# Designing a minibinder against small ribosomal subunit protein uS8

The target is small ribosomal subunit protein uS8 from Otomorpha.

Target sequence: MVRMNVLADALKSINNAEKRGKRQVLLRPCSKVIVRFLTVMMKHGYIGEFEIIDDHRAGKIVVNLTGRLNKCGVISPRFDVQLKDLEKWQNNLLPSRQFGFIVLTTSAGIMDHEEARRKHTGGKILGFFF

Starting binder sequence: GERPGRSVAQVERIKETLRLFMEALVKLFKLAKGKKKYKQVRKHIKKFMKEMNEELEEEIREIRREQ

Here is the predicted structure of the unmutated complex.
Amino acid sequence: MVRMNVLADALKSINNAEKRGKRQVLLRPCSKVIVRFLTVMMKHGYIGEFEIIDDHRAGKIVVNLTGRLNKCGVISPRFDVQLKDLEKWQNNLLPSRQFGFIVLTTSAGIMDHEEARRKHTGGKILGFFF
Amino acid sequence: GERPGRSVAQVERIKETLRLFMEALVKLFKLAKGKKKYKQVRKHIKKFMKEMNEELEEEIREIRREQ
């Protein structure tokens, strides 16, 4: 699972940078999975903007950090969840809407659990952030 | 880095949030699966939570060493 190791390493680098109070972190390599996971976190304001750098190799990403992110990570293995279960979980089991986010891989792409609900899709749990 | 690092109190709050988040995740899987798959999922989540808690406990130890 090379792709999973690469994502896990990237998220660990972000966790380490945030705990040290750094304002930026450099990730390598760049991958589509990493970029999409970062996009979800940026959308919710947990990280700042990021820049993809083409180094004619596997690429790099410079991520601006806000200090808002407490923890992010990959959940392995990828467990299947259905839309009906996400709806019930989201409605009845989360104590706070700002509790954090589950990131899913779906047939329509990588997205958070709120977007998956809006798109009426289930998927496999990829990771989380809060 | 430019920001101050986390305090012990901040890390303790992160530990509590992690606990609550993982409990909610276990409940999601309980909804989704029968008892046999639920047991395996719970075991994986407990291992994952233990690893994450150890990382957070090490963070507290590092902070205290610097004080």

All structures and outcomes described here are computed predictions, and none has been tested in the laboratory.

## The helix contacts and the N-terminal loop

Round 1: What does mutating histidine 44 to serine do in the binder's second helix?

Prediction: The mutation is neutral, so the starting design remains the template, the best design so far. Both side chains rest against target Pro77, which suggests that this contact does not need the histidine ring.

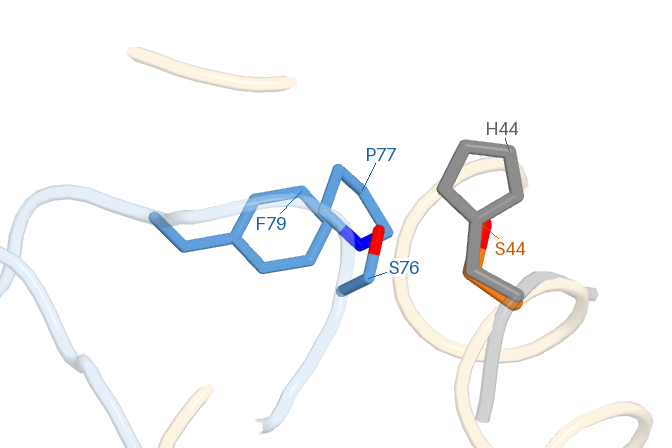
Histidine 44 to serine, with the old side chain in gray, the new one in orange and target Ser76, Pro77 and Phe79 in blue. Throughout, dashed lines are the polar contacts of just the one model drawn; the text goes by what most predictions agree on, which may be fewer bonds.

Round 2: How does the binder fare with proline 4 to leucine and threonine 17 to isoleucine?

Prediction: It ranks about level with the template, and neither mutation is kept. Binder position 4, in the N-terminal loop, only grazes target Gly21 either way. On the first helix, Ile17 lies against target Phe130 as threonine does, with no evident reward for being more hydrophobic.

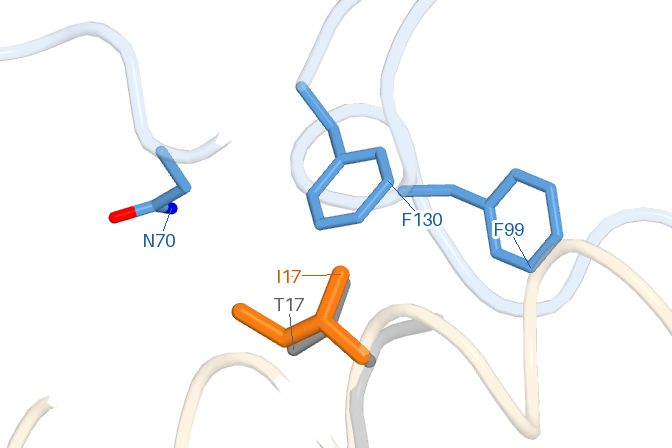
Threonine 17 to isoleucine, shown with target Asn70, Phe99 and Phe130.

Round 3: What follows from arginine 3 to valine with glutamate 62 to isoleucine?

Prediction: The modelled interaction gets weaker, and the template stays. Binder Arg3 lies along target Arg23, Thr66 and Gly67 and hydrogen bonds to the backbone of Leu65 and Thr66. Valine retains only the packing and backbone hydrogen bond with target Gly21. Binder Ile62 also gives up a salt bridge to target Lys19, so either loss of polar contacts could be responsible.

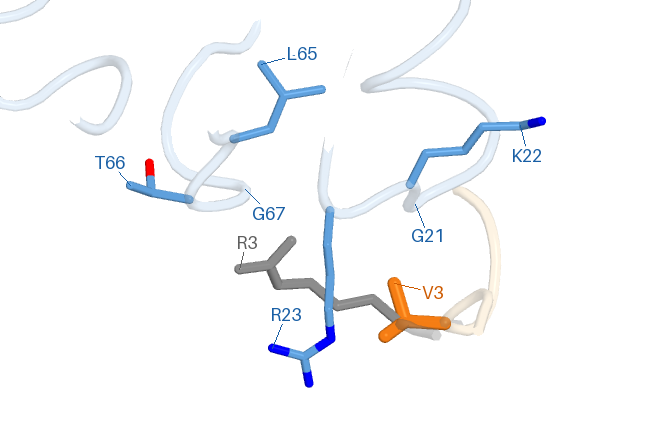
Arginine 3 to valine, beside target Gly21 through Arg23 and Leu65 through Gly67.

## Around target Phe79 and Trp89

Round 4: What is the effect of lysine 33 to leucine and methionine 49 to phenylalanine?

Prediction: The pair is predicted to stabilize the complex, and this design becomes the template. In the loop between the binder's helices, Lys33 scarcely reaches target Asp80, whereas Leu33 settles against target Phe79, a natural partner for a nonpolar side chain. Binder position 49 has no consistent target contact before or after, so any contribution from it may be indirect. The benefit cannot be assigned to either mutation alone.

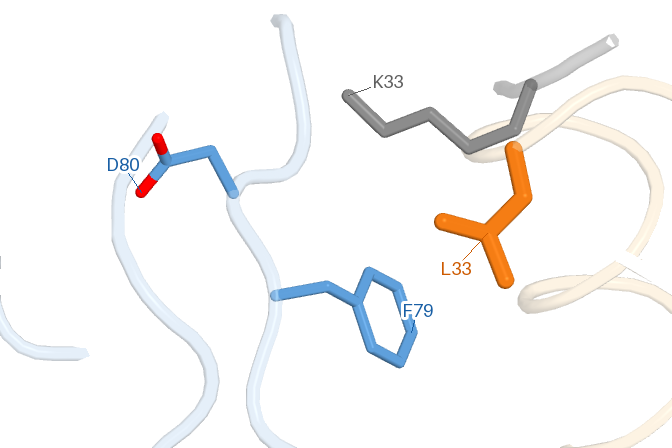
Lysine 33 to leucine, near target Phe79 and Asp80.

Round 5: What happens with arginine 6 to alanine and phenylalanine 29 to tryptophan?

Prediction: The combination is neutral and is set aside. Binder Ala6 stays against target Lys19 but loses arginine's hydrogen bonds to the backbone of Leu69 and Asn70. On the first helix, the larger Trp29 adds target Pro77 to the existing contacts with Ile75 and Phe79. A gain may offset a loss, or both may matter little.

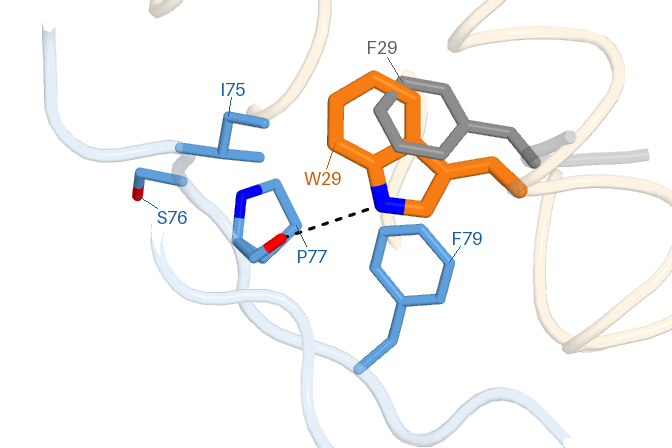
Phenylalanine 29 to tryptophan, with target Ile75, Ser76, Pro77 and Phe79.

Round 6: How do leucine 31 to glutamate and glutamate 55 to glutamine affect the complex?

Prediction: This variant is expected to bind more weakly and is dropped. Binder Leu31, on the first helix, leans on target Lys88 and Trp89, while glutamate only brushes Lys88. On the second helix, Gln55 reduces a salt bridge with target Lys71 to a hydrogen bond. Lost nonpolar packing and lost charge pairing are both plausible causes.

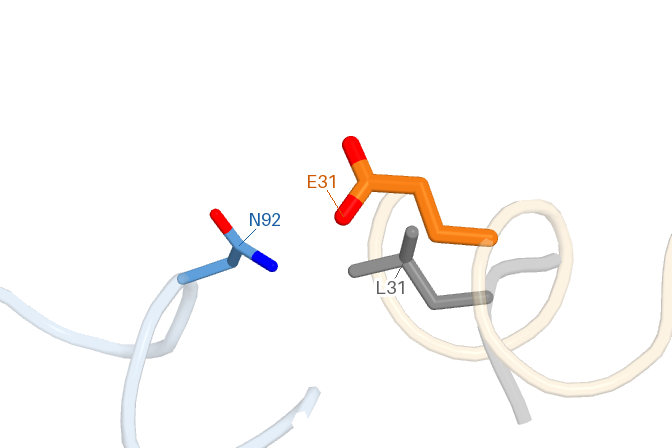
Leucine 31 to glutamate near target Asn92, with the old binder superimposed on the new pose.

## The aromatic surface and its borders

Round 7: What comes of arginine 3 to proline together with phenylalanine 21 to valine?

Prediction: The ranking hardly moves, and the template is unchanged. Proline has neither a backbone NH nor a side-chain donor, and binder position 3 loses all its regular target contacts. On the first helix, Val21 keeps target Phe99 and Phe128 and exchanges Ile102 for Phe130. The level result could conceal opposing effects.

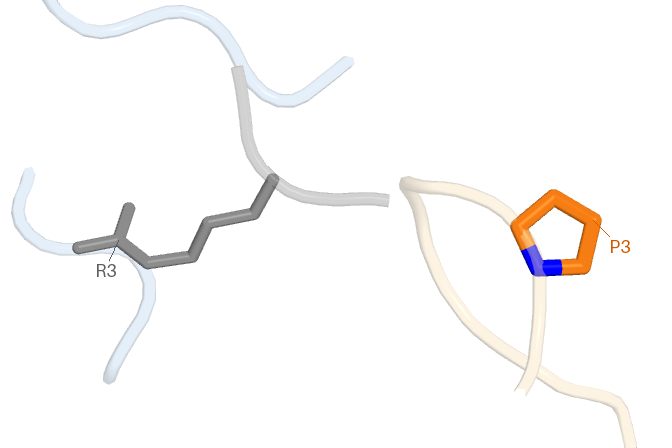
Arginine 3 to proline, with the old binder superimposed on the new pose and no target residue near enough to draw.

Round 8: Where does a binder with phenylalanine 29 to alanine and phenylalanine 48 to glutamine rank?

Prediction: It ranks higher, and both mutations enter the template. Binder Ala29 still touches target Phe79, though no longer Ile75. On the second helix, Phe48 covers target Val74, Ile75 and Ser76, whereas Gln48 hydrogen bonds to the backbone of Val74 and Ser76. An amide suits exposed backbone, but the removal of bulky rings could also explain the gain.

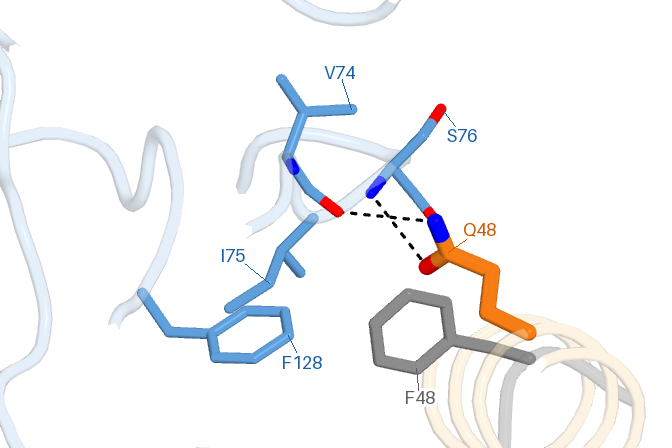
Phenylalanine 48 to glutamine, with target Val74, Ile75, Ser76 and Phe128.

Round 9: What do phenylalanine 21 to serine and leucine 28 to tyrosine do to the interface?

Prediction: The modelled interaction gets much weaker, and neither mutation is retained. Binder Phe21 spreads across target Phe99 through Ile102 and Phe128, while the small, polar serine only skims Phe99 and Phe130. Binder Tyr28 keeps leucine's contacts with target Val81 and Trp89 and adds Phe79, Asp85 and Ile125. A poorly covered hydrophobic patch, crowding by tyrosine, or both may account for the large drop.

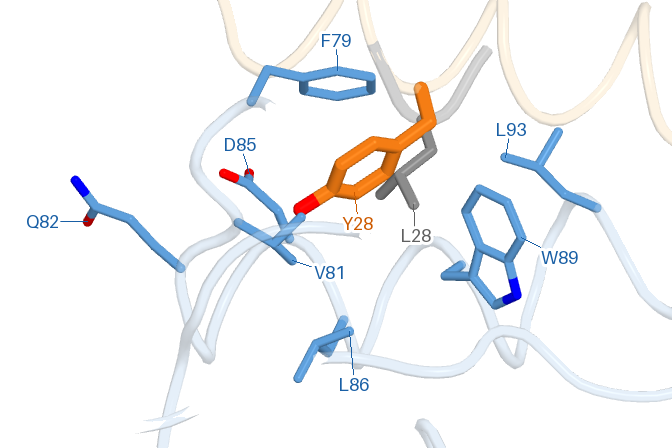
Leucine 28 to tyrosine, among target residues including Phe79, Val81, Asp85 and Trp89.

Round 10: What does phenylalanine 21 to valine do by itself?

Prediction: The mutation is beneficial and is carried forward. Binder Val21 gives up target Gly100 through Ile102 and sits among Phe99, Phe128 and Phe130. Nearby, binder Thr17 gains a hydrogen bond to target Arg97 and contact with Phe99, and binder Leu18 reaches target Phe128. A compact nonpolar side chain may let this stretch of helix fit better. In hindsight, valine may have masked a cost of losing binder Arg3 in round 7, although that template differs.

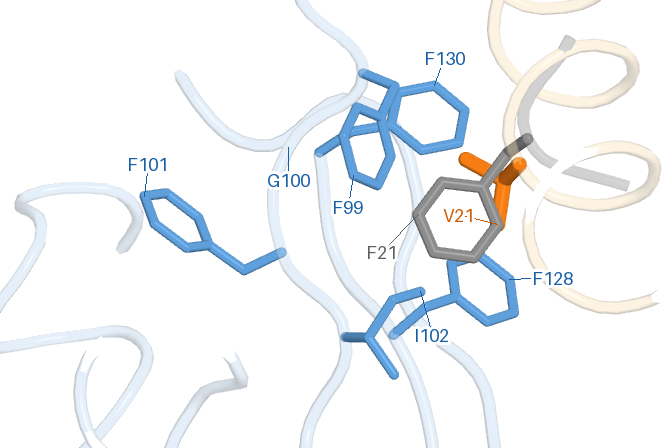
Phenylalanine 21 to valine, facing target Phe99 through Ile102, Phe128 and Phe130.

## The target helix from Asp85 to Leu93

Round 11: How does the binder respond to leucine 31 to glutamate and alanine 32 to asparagine?

Prediction: The pair is predicted to destabilize the complex, so the template holds. Binder Leu31 nestles against target Asp85, Lys88, Trp89 and Leu93. Glutamate forfeits that packing and brings a negative charge close to Asp85. Binder Asn32 adds hydrogen bonds to target Asp85 and the Gln82 backbone, yet the design still falls. Glu31 also appears in round 6, which makes it the likelier cause without isolating it.

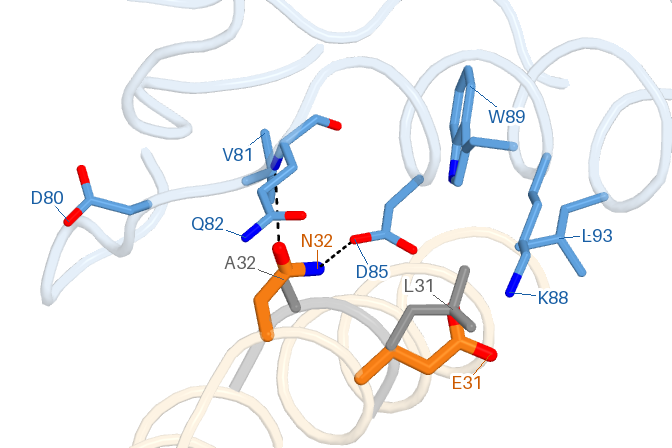
Leucine 31 to glutamate and alanine 32 to asparagine, with target residues including Gln82, Asp85, Lys88 and Trp89.

Round 12: What results from alanine 24 to methionine with leucine 28 to tyrosine?

Prediction: The combination is deleterious and is discarded. Binder Ala24 sits against target Trp89 and hydrogen bonds to it through the backbone, while methionine makes only glancing contact with Leu93. Binder Tyr28 also leaves target Trp89 and Val81, lying instead on Phe79, Leu93 and Ile125. The two larger side chains may prevent the first helix from seating against the tryptophan.

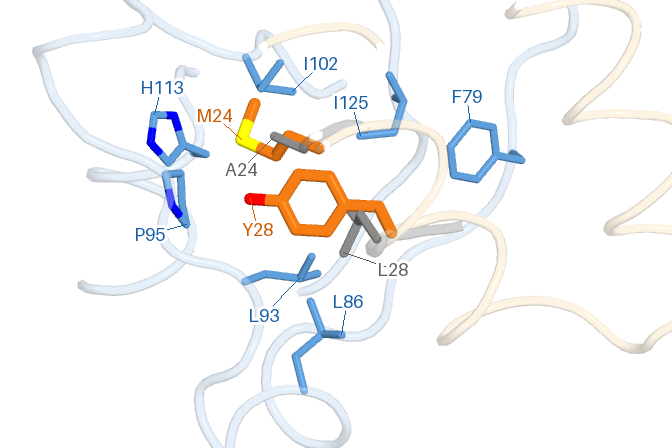
Alanine 24 to methionine and leucine 28 to tyrosine, with target residues including Phe79, Leu86, Leu93 and Ile125.

Round 13: What changes with alanine 32 to glycine?

Prediction: The modelled interaction is about as strong as before, and alanine stays. Without its methyl group, binder position 32 loses target Val81 and only brushes Asp85. This small contact at the end of the first helix seems dispensable.

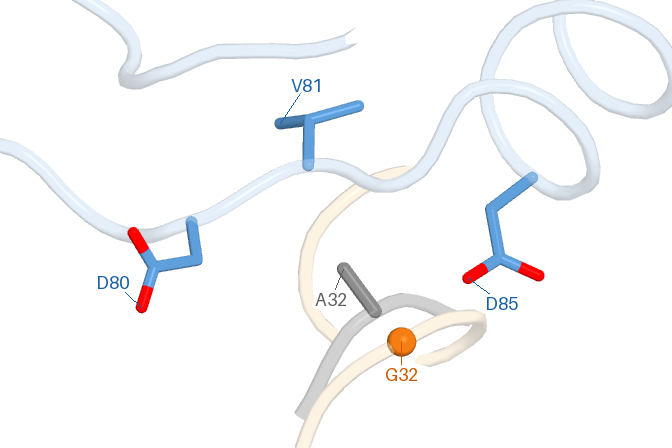
Alanine 32 to glycine, near target Asp80, Val81 and Asp85.

Round 14: How do glutamate 2 to methionine and alanine 24 to glutamate compare with the template?

Prediction: They are neutral together and are not adopted. Binder Met2 trades a salt bridge with target Lys22 for packing against Gly21 and Lys22. Binder Glu24 preserves alanine's contacts with target Trp89, adds a hydrogen bond to it and reaches Leu93. Position 24 therefore appears to tolerate a longer side chain when the tryptophan stays engaged.

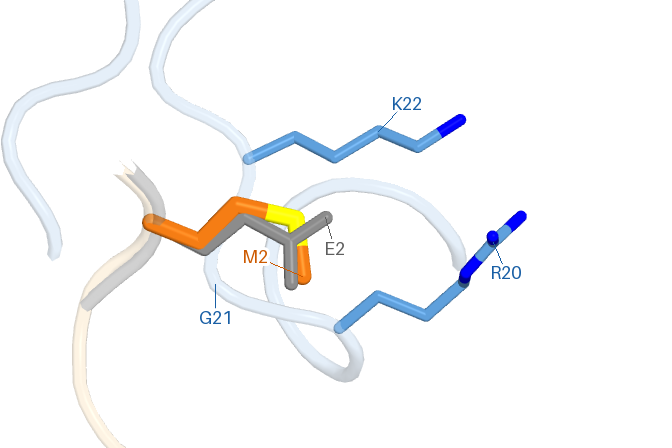
Glutamate 2 to methionine, beside target Arg20, Gly21 and Lys22.

## The target strands at Val74 and Phe128

Round 15: What is the effect of glutamine 48 to histidine?

Prediction: The variant ranks about the same, leaving the template as it is. Binder His48 hardly meets target Val74 and lacks glutamine's hydrogen bonds to the target backbone. The salt bridge from binder Glu55 to target Lys71 also disappears. The contacts do not explain why these losses cost so little.

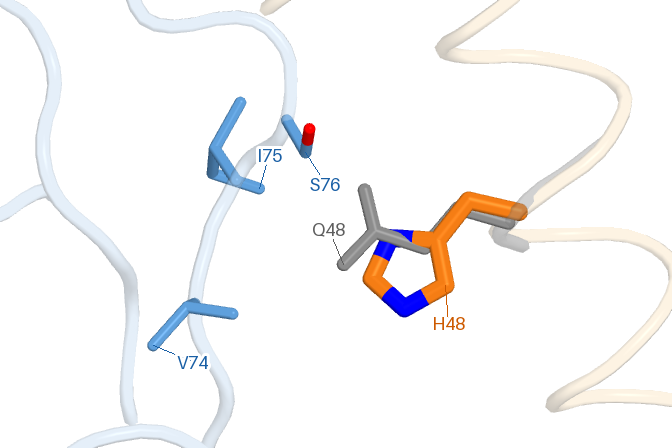
Glutamine 48 to histidine, with target Val74, Ile75 and Ser76.

Round 16: What happens with glutamate 2 to serine and valine 21 to tyrosine?

Prediction: The design is predicted to bind more weakly and is not kept. Binder Ser2 loses the salt bridge to target Lys22, a loss tolerated in round 14. Binder Tyr21 adds target Gly100 and Ile102 and a hydrogen bond to the Phe101 backbone, but binder Thr17 loses target Arg97 and Phe99. This reverses part of round 10, suggesting that a large ring makes its contacts at its neighbors' expense.

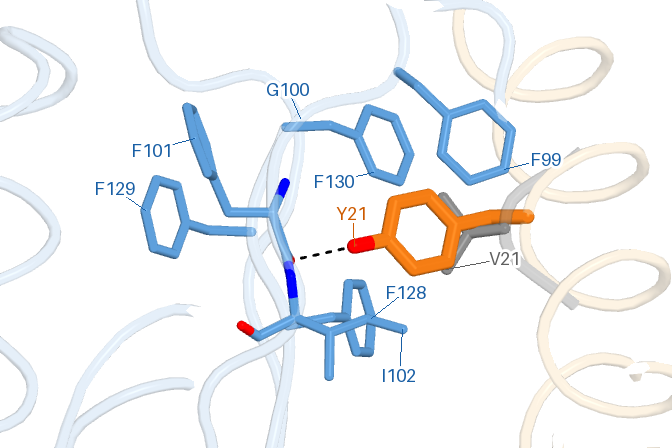
Valine 21 to tyrosine, facing target Phe99 through Ile102 and Phe128 through Phe130.

Round 17: How does glutamine 48 to leucine fare?

Prediction: The mutation is neutral, and glutamine remains. Binder Leu48 replaces the hydrogen bonds to target Val74 and Ser76 with packing against Ile75. Since glutamine, histidine and leucine rank alike, those bonds are unlikely to be the whole explanation for round 8.

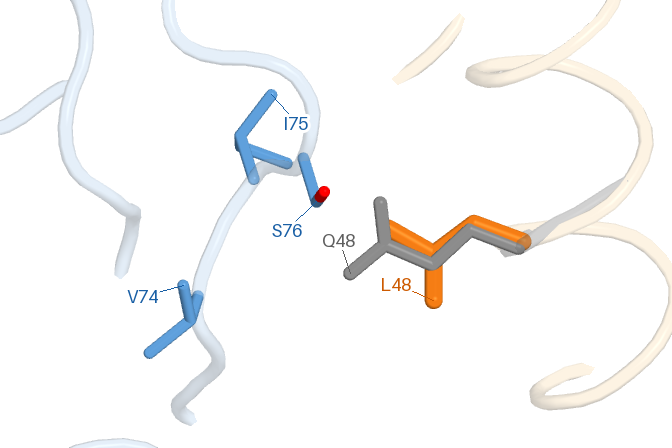
Glutamine 48 to leucine, with target Val74, Ile75 and Ser76.

## The whole interface

The best design overall is the template from round 10, which ranks far higher than the start and has a confidently predicted interface. It carries phenylalanine 21 to valine, phenylalanine 29 to alanine, lysine 33 to leucine, phenylalanine 48 to glutamine and methionine 49 to phenylalanine.

Final binder sequence: GERPGRSVAQVERIKETLRLVMEALVKLAKLALGKKKYKQVRKHIKKQFKEMNEELEEEIREIRREQ

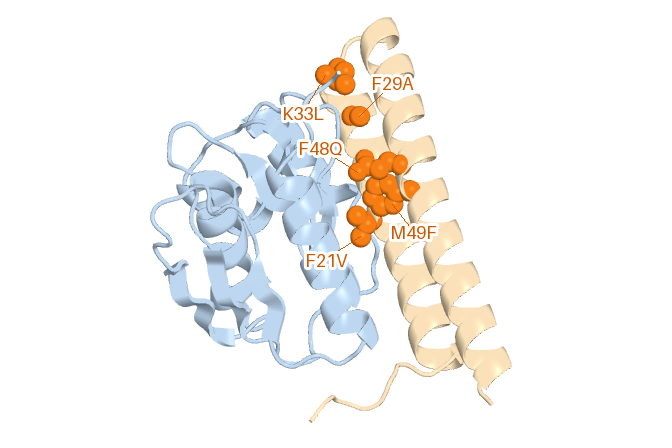
The final complex, with the target in pale blue, the binder in pale orange and side chains that differ from the start as orange spheres.

The predictions favor a first helix that presents small or medium nonpolar side chains. Binder Ile14, Thr17, Leu18 and Val21 cover the target patch of Phe99, Phe128 and Phe130, and valine over phenylalanine at position 21 is the only gain traced to a single mutation. Binder Ala24, Leu28 and Leu31 surround target Trp89, while binder Ala29, Leu33 and Val41 meet target Phe79. In this design binder Phe49 also reaches target Ile75 and Phe128.

At the edges, the predictions lean toward keeping binder Arg3 against the target backbone and binder Glu55 paired with target Lys71, though neither is tested alone. Binder positions 32, 44 and 48 are more permissive, each accepting single mutations with little change.

The predictions disfavor designs with serine or tyrosine at binder position 21, tyrosine at 28, methionine at 24 or glutamate at 31, all judged from paired mutations. Above all, they favor covering the target's aromatic residues with nonpolar side chains compact enough to leave neighboring contacts intact.